# Substitutions in a minibinder against a peptidyl-prolyl cis-trans isomerase

An arginine on a strand of the target, a peptidyl-prolyl cis-trans isomerase, hydrogen-bonds to the backbone of a loop in an 86-residue minibinder. Around it lie hydrophobic side chains and several target loops. All structures and outcomes here come from computation, not from laboratory measurement.

Target sequence: MSNEKMTFHLDTGDVEIKLRPDLAPNHVARITELAAEGFYDGVVFHRVIAGFMAQGGDPTGTGMSGSDKPDLDQEFSKEPHVEGTCSMARTMDPNSANSQFFICLDDAGFLDGQYTVWGEVTSGMEAVHALPKGEPPAQPGAIKSVTLG

Starting design: GLSKKQQKIVDELFDKIREKAKEKYPNASDEKVDEVVDEAKEMFEGDLEKADDEEEFKKRVDKYTKLAEENGYLSVLPYARELKAQ

The two are predicted to dock like this:
Amino acid sequence: MSNEKMTFHLDTGDVEIKLRPDLAPNHVARITELAAEGFYDGVVFHRVIAGFMAQGGDPTGTGMSGSDKPDLDQEFSKEPHVEGTCSMARTMDPNSANSQFFICLDDAGFLDGQYTVWGEVTSGMEAVHALPKGEPPAQPGAIKSVTLG
Amino acid sequence: GLSKKQQKIVDELFDKIREKAKEKYPNASDEKVDEVVDEAKEMFEGDLEKADDEEEFKKRVDKYTKLAEENGYLSVLPYARELKAQ
Repeated sequence: MSNEKMTFHLDTGDVEIKLRPDLAPNHVARITELAAEGFYDGVVFHRVIAGFMAQGGDPTGTGMSGSDKPDLDQEFSKEPHVEGTCSMARTMDPNSANSQFFICLDDAGFLDGQYTVWGEVTSGMEAVHALPKGEPPAQPGAIKSVTLG
Repeated sequence: GLSKKQQKIVDELFDKIREKAKEKYPNASDEKVDEVVDEAKEMFEGDLEKADDEEEFKKRVDKYTKLAEENGYLSVLPYARELKAQ
């Protein structure tokens, strides 16, 4: 059985996420693989926009990089982007997701069907809302560590 | 689809977004900025076409306009590895 949840231990508090392999099996596998390797440890949320989303998953903190693993093909679904939705960043190419992800801070329905939803926050949205804002924030919040299960 | 009046509102919004995006991302080519803005416009048009009535259309336009204006005009998309913020 795959893990059904993960917890991001952020500077601002813990965020529990229900994984959705029913929507995006390959994206869930990527995120959990990277988490297990410690890839996200210390990685900042480099782009946090009030009323929209918090984006991270680039170990350089610049938004220009990802992992050395191959890009993922899209796993678009009908799942709506609402507050707490965990989804995957990409280039203009729909088949270019890698390691960067975002957590929605509000409804973002214009993304529906165009970005791969892989999870949903079940606890700790206050910690996501508390992340420093900016592109990049002056003092970005970070993932301290990730727990699987 | 969008009415003629609705389409004009969206076109004018995205003309402004394109102008501001070119100012914000001076290290990106005009062609790359245009491609990203065109993609965003297509997504917004698709969402706006789903509005049940004129009131919901206006609500969505106001939200997206405010989001773009407050946070920089290309910040409305969670893009990675194509553009960097200033």

The arginine is target R47, and its partners are binder S75 and L77. Nearby, binder P78 rests against target F102, L111 and Y115, while the binder's second and third helices meet target F110. Each mutant is built on the running best and compared with it. Residues belong to the binder unless marked as the target's.

## A80→I

A80, in helix 4, shares a backbone hydrogen bond with target R90 and lies against target R90 and Q100. The calculation strongly disfavors isoleucine. The mutant cannot be placed reliably on the target, perhaps because the larger side chain does not fit where alanine sits.

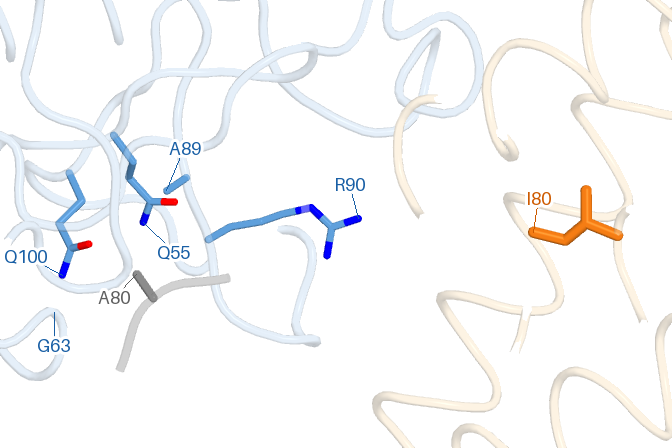
A80→I is overlaid on the earlier pose near target Q55, G63, A89, R90 and Q100, with the old side chain gray, the new one orange and target residues blue. The close-ups each come from a single predicted structure, whose polar contacts are dashed; the discussion ignores those that don't recur across predictions.

## D47→Y/A80→T

D47, in helix 2, touches target F110, and A80 sits against target R90 and Q100. Predicted affinity increases sharply, making this mutant the running best. Y47 covers target G109 and F110, whereas T80 only grazes target R47 and E135, and P78 loses target F102 and L111. An aromatic ring probably suits the target's phenylalanine better than a carboxylate does, but neither substitution is tested alone.

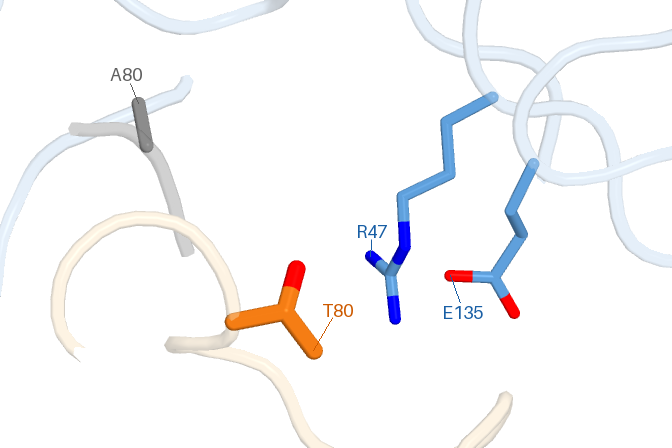
A80→T is shown near target R47 and E135, with the old binder overlaid on the new pose.

## Y79→L

Loop residue Y79 contacts target M92 and Y115. Leucine leaves predicted affinity about the same and is not kept. It lies against target T91 and M92, while K84 gains target M64, so the new packing may offset what is lost.

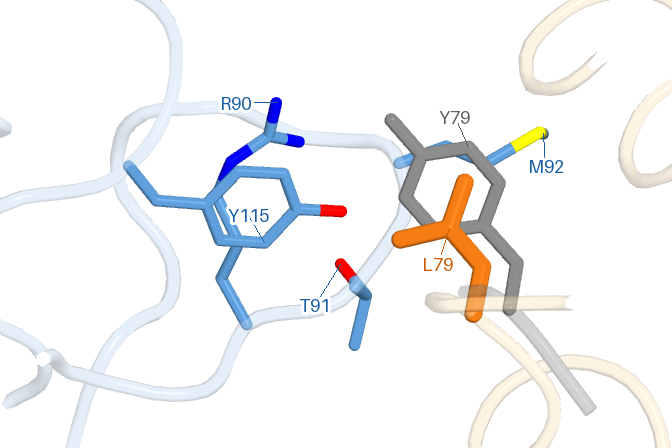
Y79→L is shown with target R90, T91, M92 and Y115.

## P78→M

In the running best, loop residue P78 only brushes target Y115. The methionine mutant is predicted to bind better and is carried forward. M78 reaches target F52, F102, L111 and Y115, and Y79 gains a hydrogen bond to target Y115. The long, flexible side chain probably refills the hydrophobic pocket that proline has vacated.

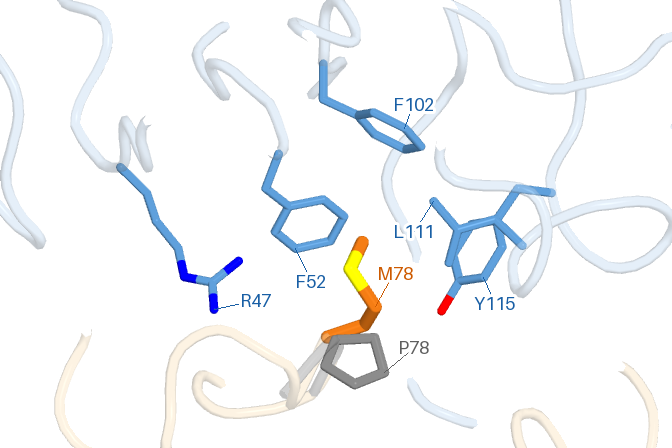
P78→M is shown with target R47, F52, F102, L111 and Y115.

## Y64→V/S75→F

Y64, in helix 3, leans on target F110, while S75 touches target I49 and bonds through its backbone to target R47. Predicted affinity decreases, and the pair is dropped. V64 makes no lasting target contact. F75 adds target F52 and F110, but L67 loses target F52, and Y79 loses its hydrogen bonds to target R90 and Y115. Either the missing ring or crowding by the new one could be responsible.

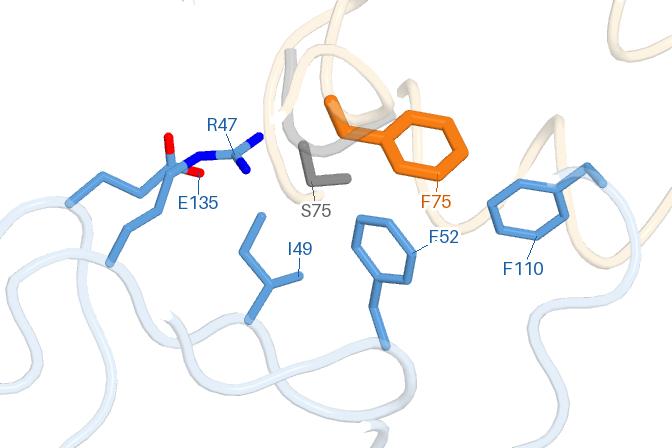
S75→F is shown with target R47, I49, F52, F110 and E135.

## Y64→R

Y64, the neighbor of target F110, now changes alone. This mutant is predicted to bind worse, so tyrosine stays. Arginine still reaches target F110, which suggests that a flexible, charged chain is a poorer partner for it than a ring.

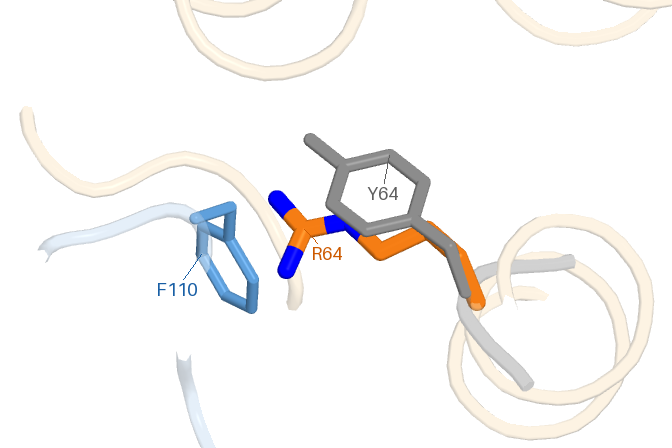
Y64→R is shown beside target F110.

## Y47→V/S75→W/Y79→I

Y47 covers target G109 and F110, S75 meets target R47 and I49, and Y79 hydrogen-bonds to target R90 and Y115. The combination is strongly disfavored by the calculation and is discarded. V47 keeps the same partners, and W75 takes over target F52 from L67. I79 shifts to target F52, A89 and F102 without the hydrogen bonds. A rearranged loop may explain the loss, though no single substitution can be blamed.

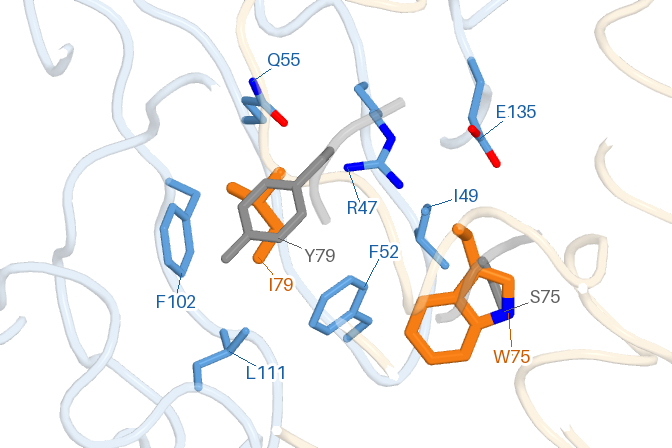
Y79→I and S75→W are shown near target R47, I49, F52 and F102, with the old binder overlaid on the new pose.

## K63→S/A85→Y

K63, in helix 3, forms a salt bridge with target D106 and bonds to the backbone of target D107. A85, near the C-terminus, skims target M64. Predicted affinity hardly moves, and neither substitution is kept. S63 loses contact, while Y85 settles on target M64 as K84 leaves it. The salt bridge may matter little, or gains and losses may cancel.

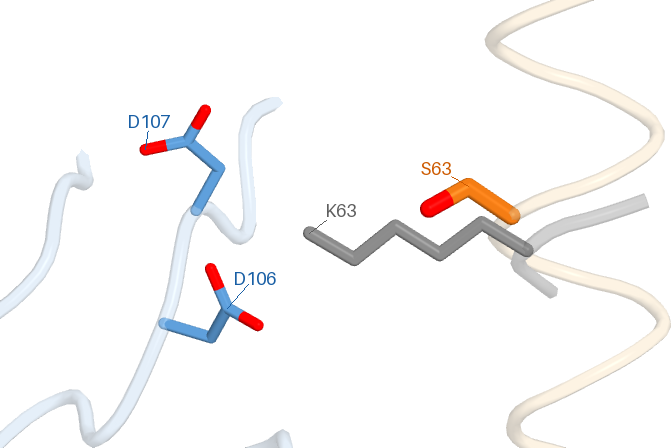
K63→S is shown with target D106 and D107.

## Y79→H

Y79 hydrogen-bonds to target R90 and Y115 and rests on target T91 and M92. The calculation favors histidine, which joins the running best. H79 lies along target R90, T91 and M92, keeps the bond to target Y115 and adds one to the backbone of target T91. E39 also gains a salt bridge with target R90. A smaller polar ring seems to fit this target loop more closely.

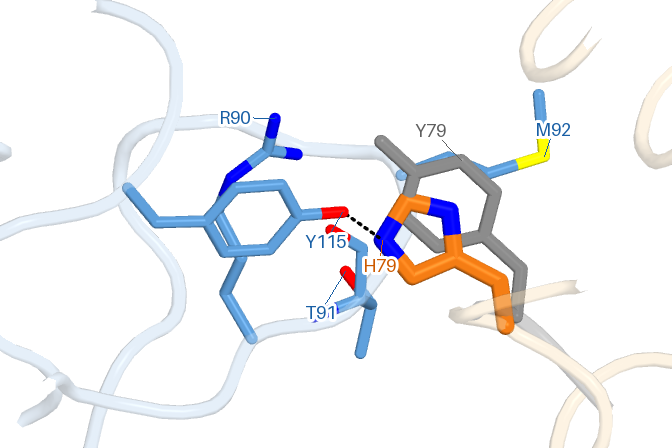
Y79→H is shown with target R90, T91, M92 and Y115.

## N71→D

N71, in helix 3, sits against target I49. With aspartate, predicted affinity decreases steeply, so asparagine remains. D71 has no stable target contact, and S75 loses a hydrogen bond to target E135. Since the side chains are similar in size, the likely cause is the new charge beside a hydrophobic residue, or the loss of the amide's hydrogen-bond donor.

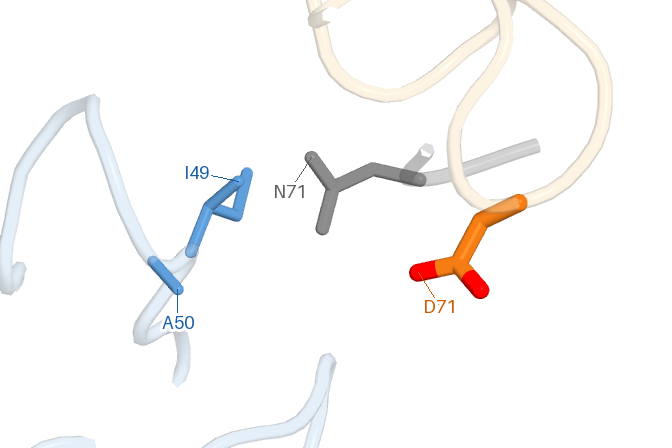
N71→D is shown with target I49 and A50.

## D52→K/L74→A/A85→S

All three positions lie in loops: D52 has no lasting target contact, L74 grazes target R47, and A85 grazes target M64. The mutant is predicted to bind better and becomes the running best. The new side chains engage the target no more than the old ones, so their own contacts do not explain the gain. The effect may be indirect, since K24 gains a salt bridge with target E135, and N71 and K84 bond to the backbone of target A50 and T62, respectively.

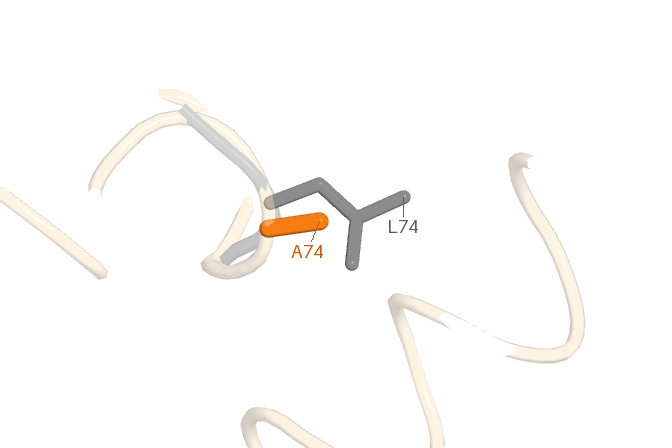
L74→A is shown with no target residue close enough to draw.

## Y47→H/Y64→F

Both tyrosines contact target F110, and Y47 also touches target G109. The calculation finds little difference, and the tyrosines are retained. Both new rings preserve the packing, with H47 adding a hydrogen bond to the backbone of target G109. Ring contact appears to matter more here than the hydroxyl groups.

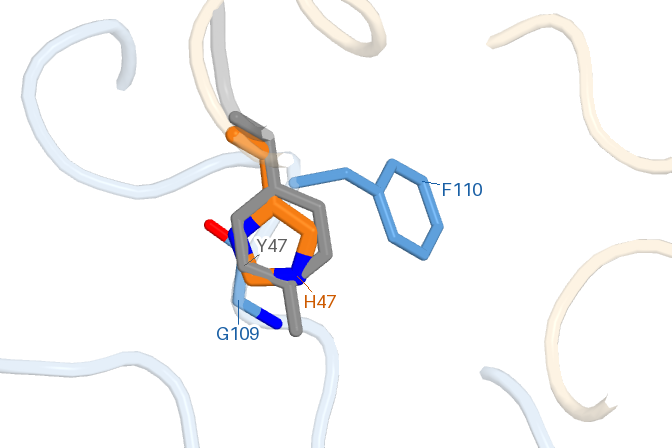
Y47→H is shown with target G109 and F110.

## K24→Q

K24, in helix 1, forms a salt bridge with target E135. The glutamine mutant is predicted to bind about as well and is not adopted. Q24 scarcely reaches the glutamate, suggesting that this charge pair contributes little.

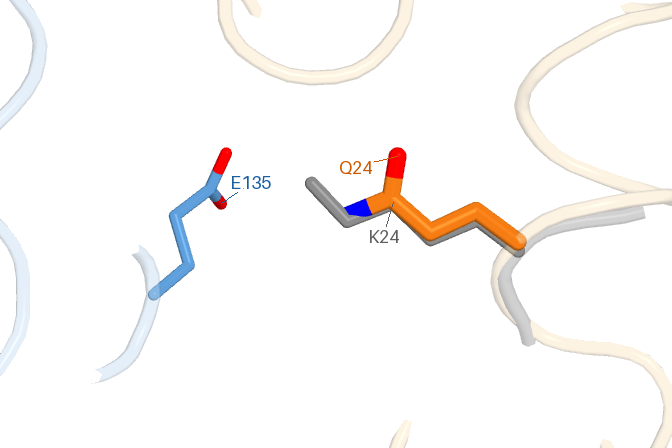
K24→Q is shown beside target E135.

## R81→S

R81, in helix 4, lies on target M64 and hydrogen-bonds to its backbone. Predicted affinity is essentially unchanged, and arginine stays. Serine only brushes target G63 and M64, so the long side chain's contacts seem dispensable.

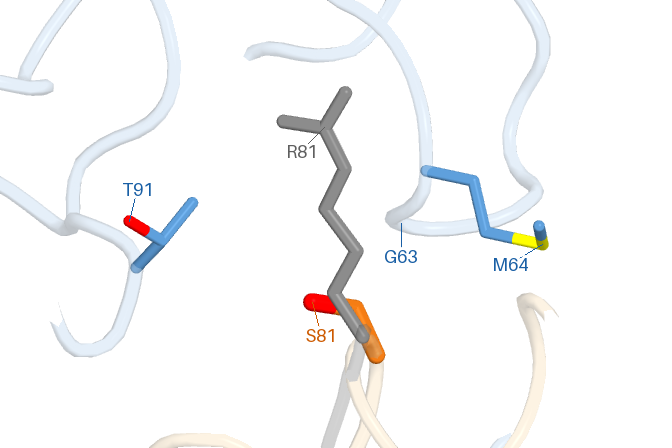
R81→S is shown with target G63, M64 and T91.

## A74→V

Loop residue A74 makes marginal contact with target R47. The calculation is indifferent to valine, leaving the running best as it is. V74 is equally peripheral. The salt bridge from K24 and the bonds from N71 and E82 to the target backbone disappear, apparently at little cost.

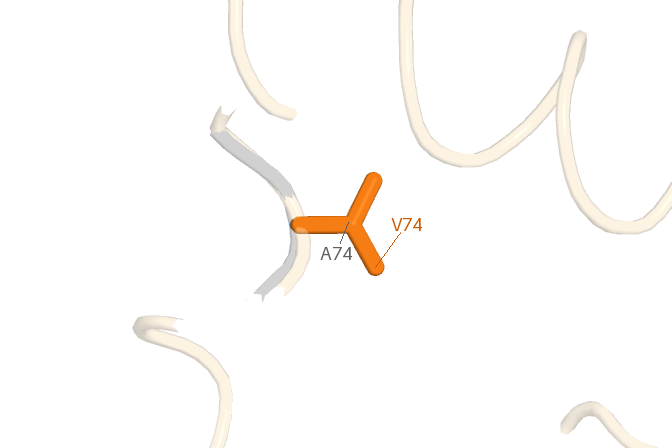
A74→V is shown with no target residue within drawing range.

## V76→M

V76, in the same loop, lightly touches target F52. Methionine brings no clear change in predicted affinity and is not kept. It does make fuller contact with target F52 and F110, but the cost of ordering a flexible chain may cancel the benefit.

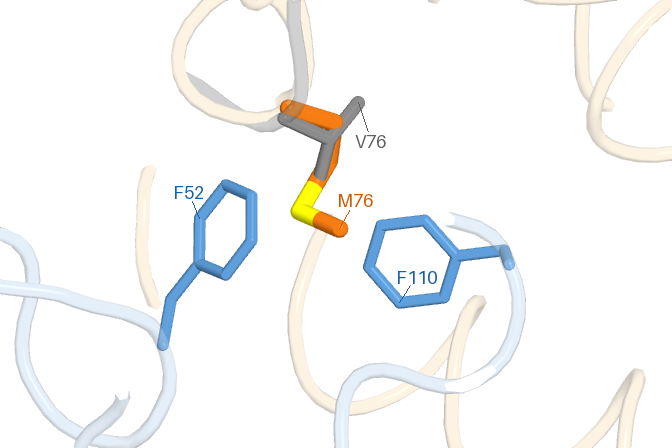
V76→M is shown with target F52 and F110.

## F44→Y/L67→P/V76→N

F44, in helix 2, meets target F110; L67, in helix 3, covers target G51 and F52; and V76 skims target F52. The mutant is predicted to bind far worse and is set aside. Y44 keeps its partner, P67 loses target F52, and N76 makes only glancing contacts. Proline plausibly disrupts the helix, although its effect is not isolated.

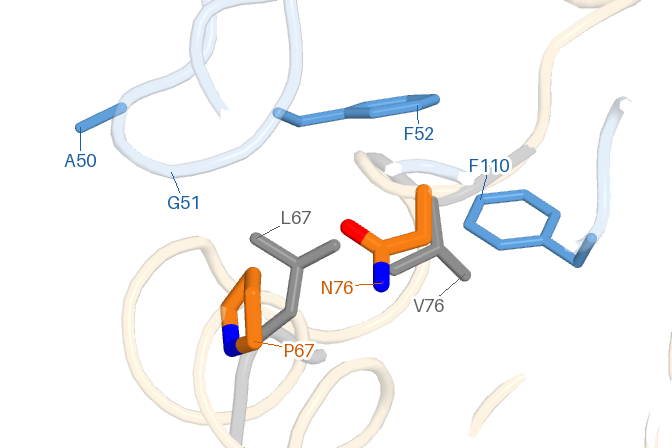
L67→P and V76→N are shown with target A50, G51, F52 and F110.

## L77→Q/K84→W

The L77 backbone bonds to target R47, while K84, in helix 4, touches target M64 and bonds to the backbone of target T62. A large decrease in predicted affinity rules the pair out. Q77 retains its backbone bond, but W84 makes only faint contacts, and H79 loses target R90. Either a more polar loop or a poorly accommodated tryptophan could unsettle this region.

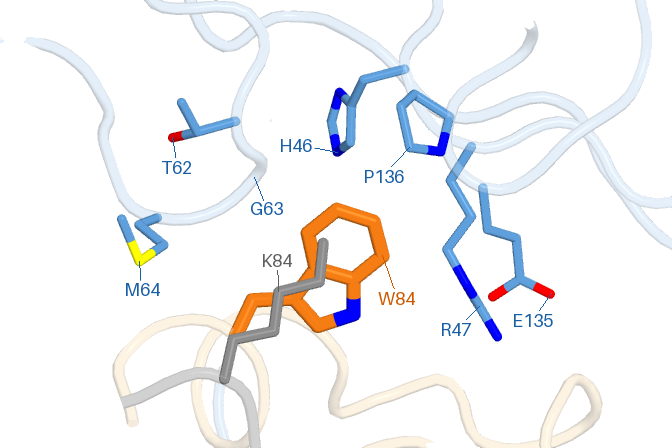
K84→W is shown with target H46, R47, T62, G63, M64, E135 and P136.

## L67→W/N71→F/M78→Y

L67 covers target G51 and F52, N71 engages target I49 and A50, and M78 fills the hydrophobic pocket. This set is heavily disfavored by the calculation and is not kept. W67 trades target G51 for F110, F71 lacks the bond to target A50, and Y78 misses target L111. H79 also loses its packing against target R90 and T91. Together, the larger rings probably crowd the site.

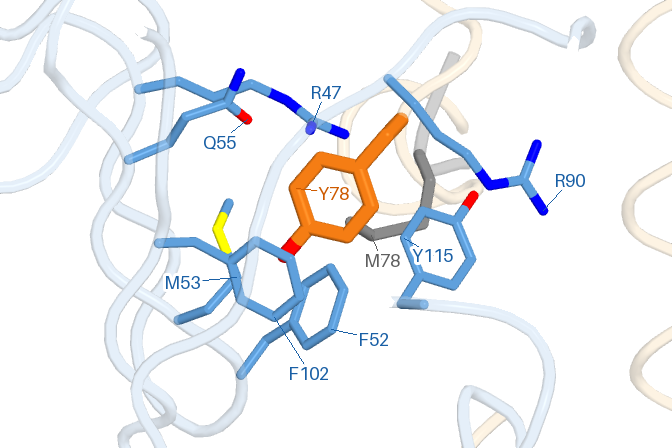
M78→Y is shown with target R47, F52, M53, Q55, R90, F102 and Y115.

## The final design and the target's preferences

The overall best carries D47→Y/D52→K/L74→A/P78→M/Y79→H/A80→T/A85→S. It is predicted to bind far better than the starting design, and its interface is modelled with confidence.

Final design: GLSKKQQKIVDELFDKIREKAKEKYPNASDEKVDEVVDEAKEMFEGYLEKAKDEEEFKKRVDKYTKLAEENGYASVLMHTRELKSQ

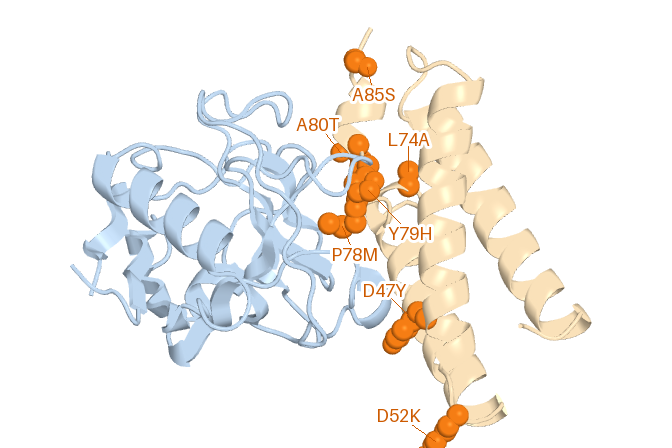
The final complex is shown with the target pale blue, the binder pale orange and side chains that differ from the start as orange spheres.

The predictions favor a binder loop that offers its backbone at positions 75 and 77 to target R47. They prefer a flexible hydrophobic side chain at 78, in the pocket of target F52, F102, L111 and Y115, and a compact polar ring at 79, beside target R90 to M92. On the helices, they favor rings at 47 and 64 around target F110 and a neutral amide at 71 beside target I49. Threonine at 80 is part of a strongly favored pair, while the charged side chains at 24 and 81, and possibly 63, appear replaceable.

The calculation disfavors isoleucine at 80 in the starting design, arginine at 64 and aspartate at 71. Mutants with several substitutions also argue, less specifically, against proline in helix 3, glutamine at 77 and bulky aromatics at 67, 71, 75, 78 and 84.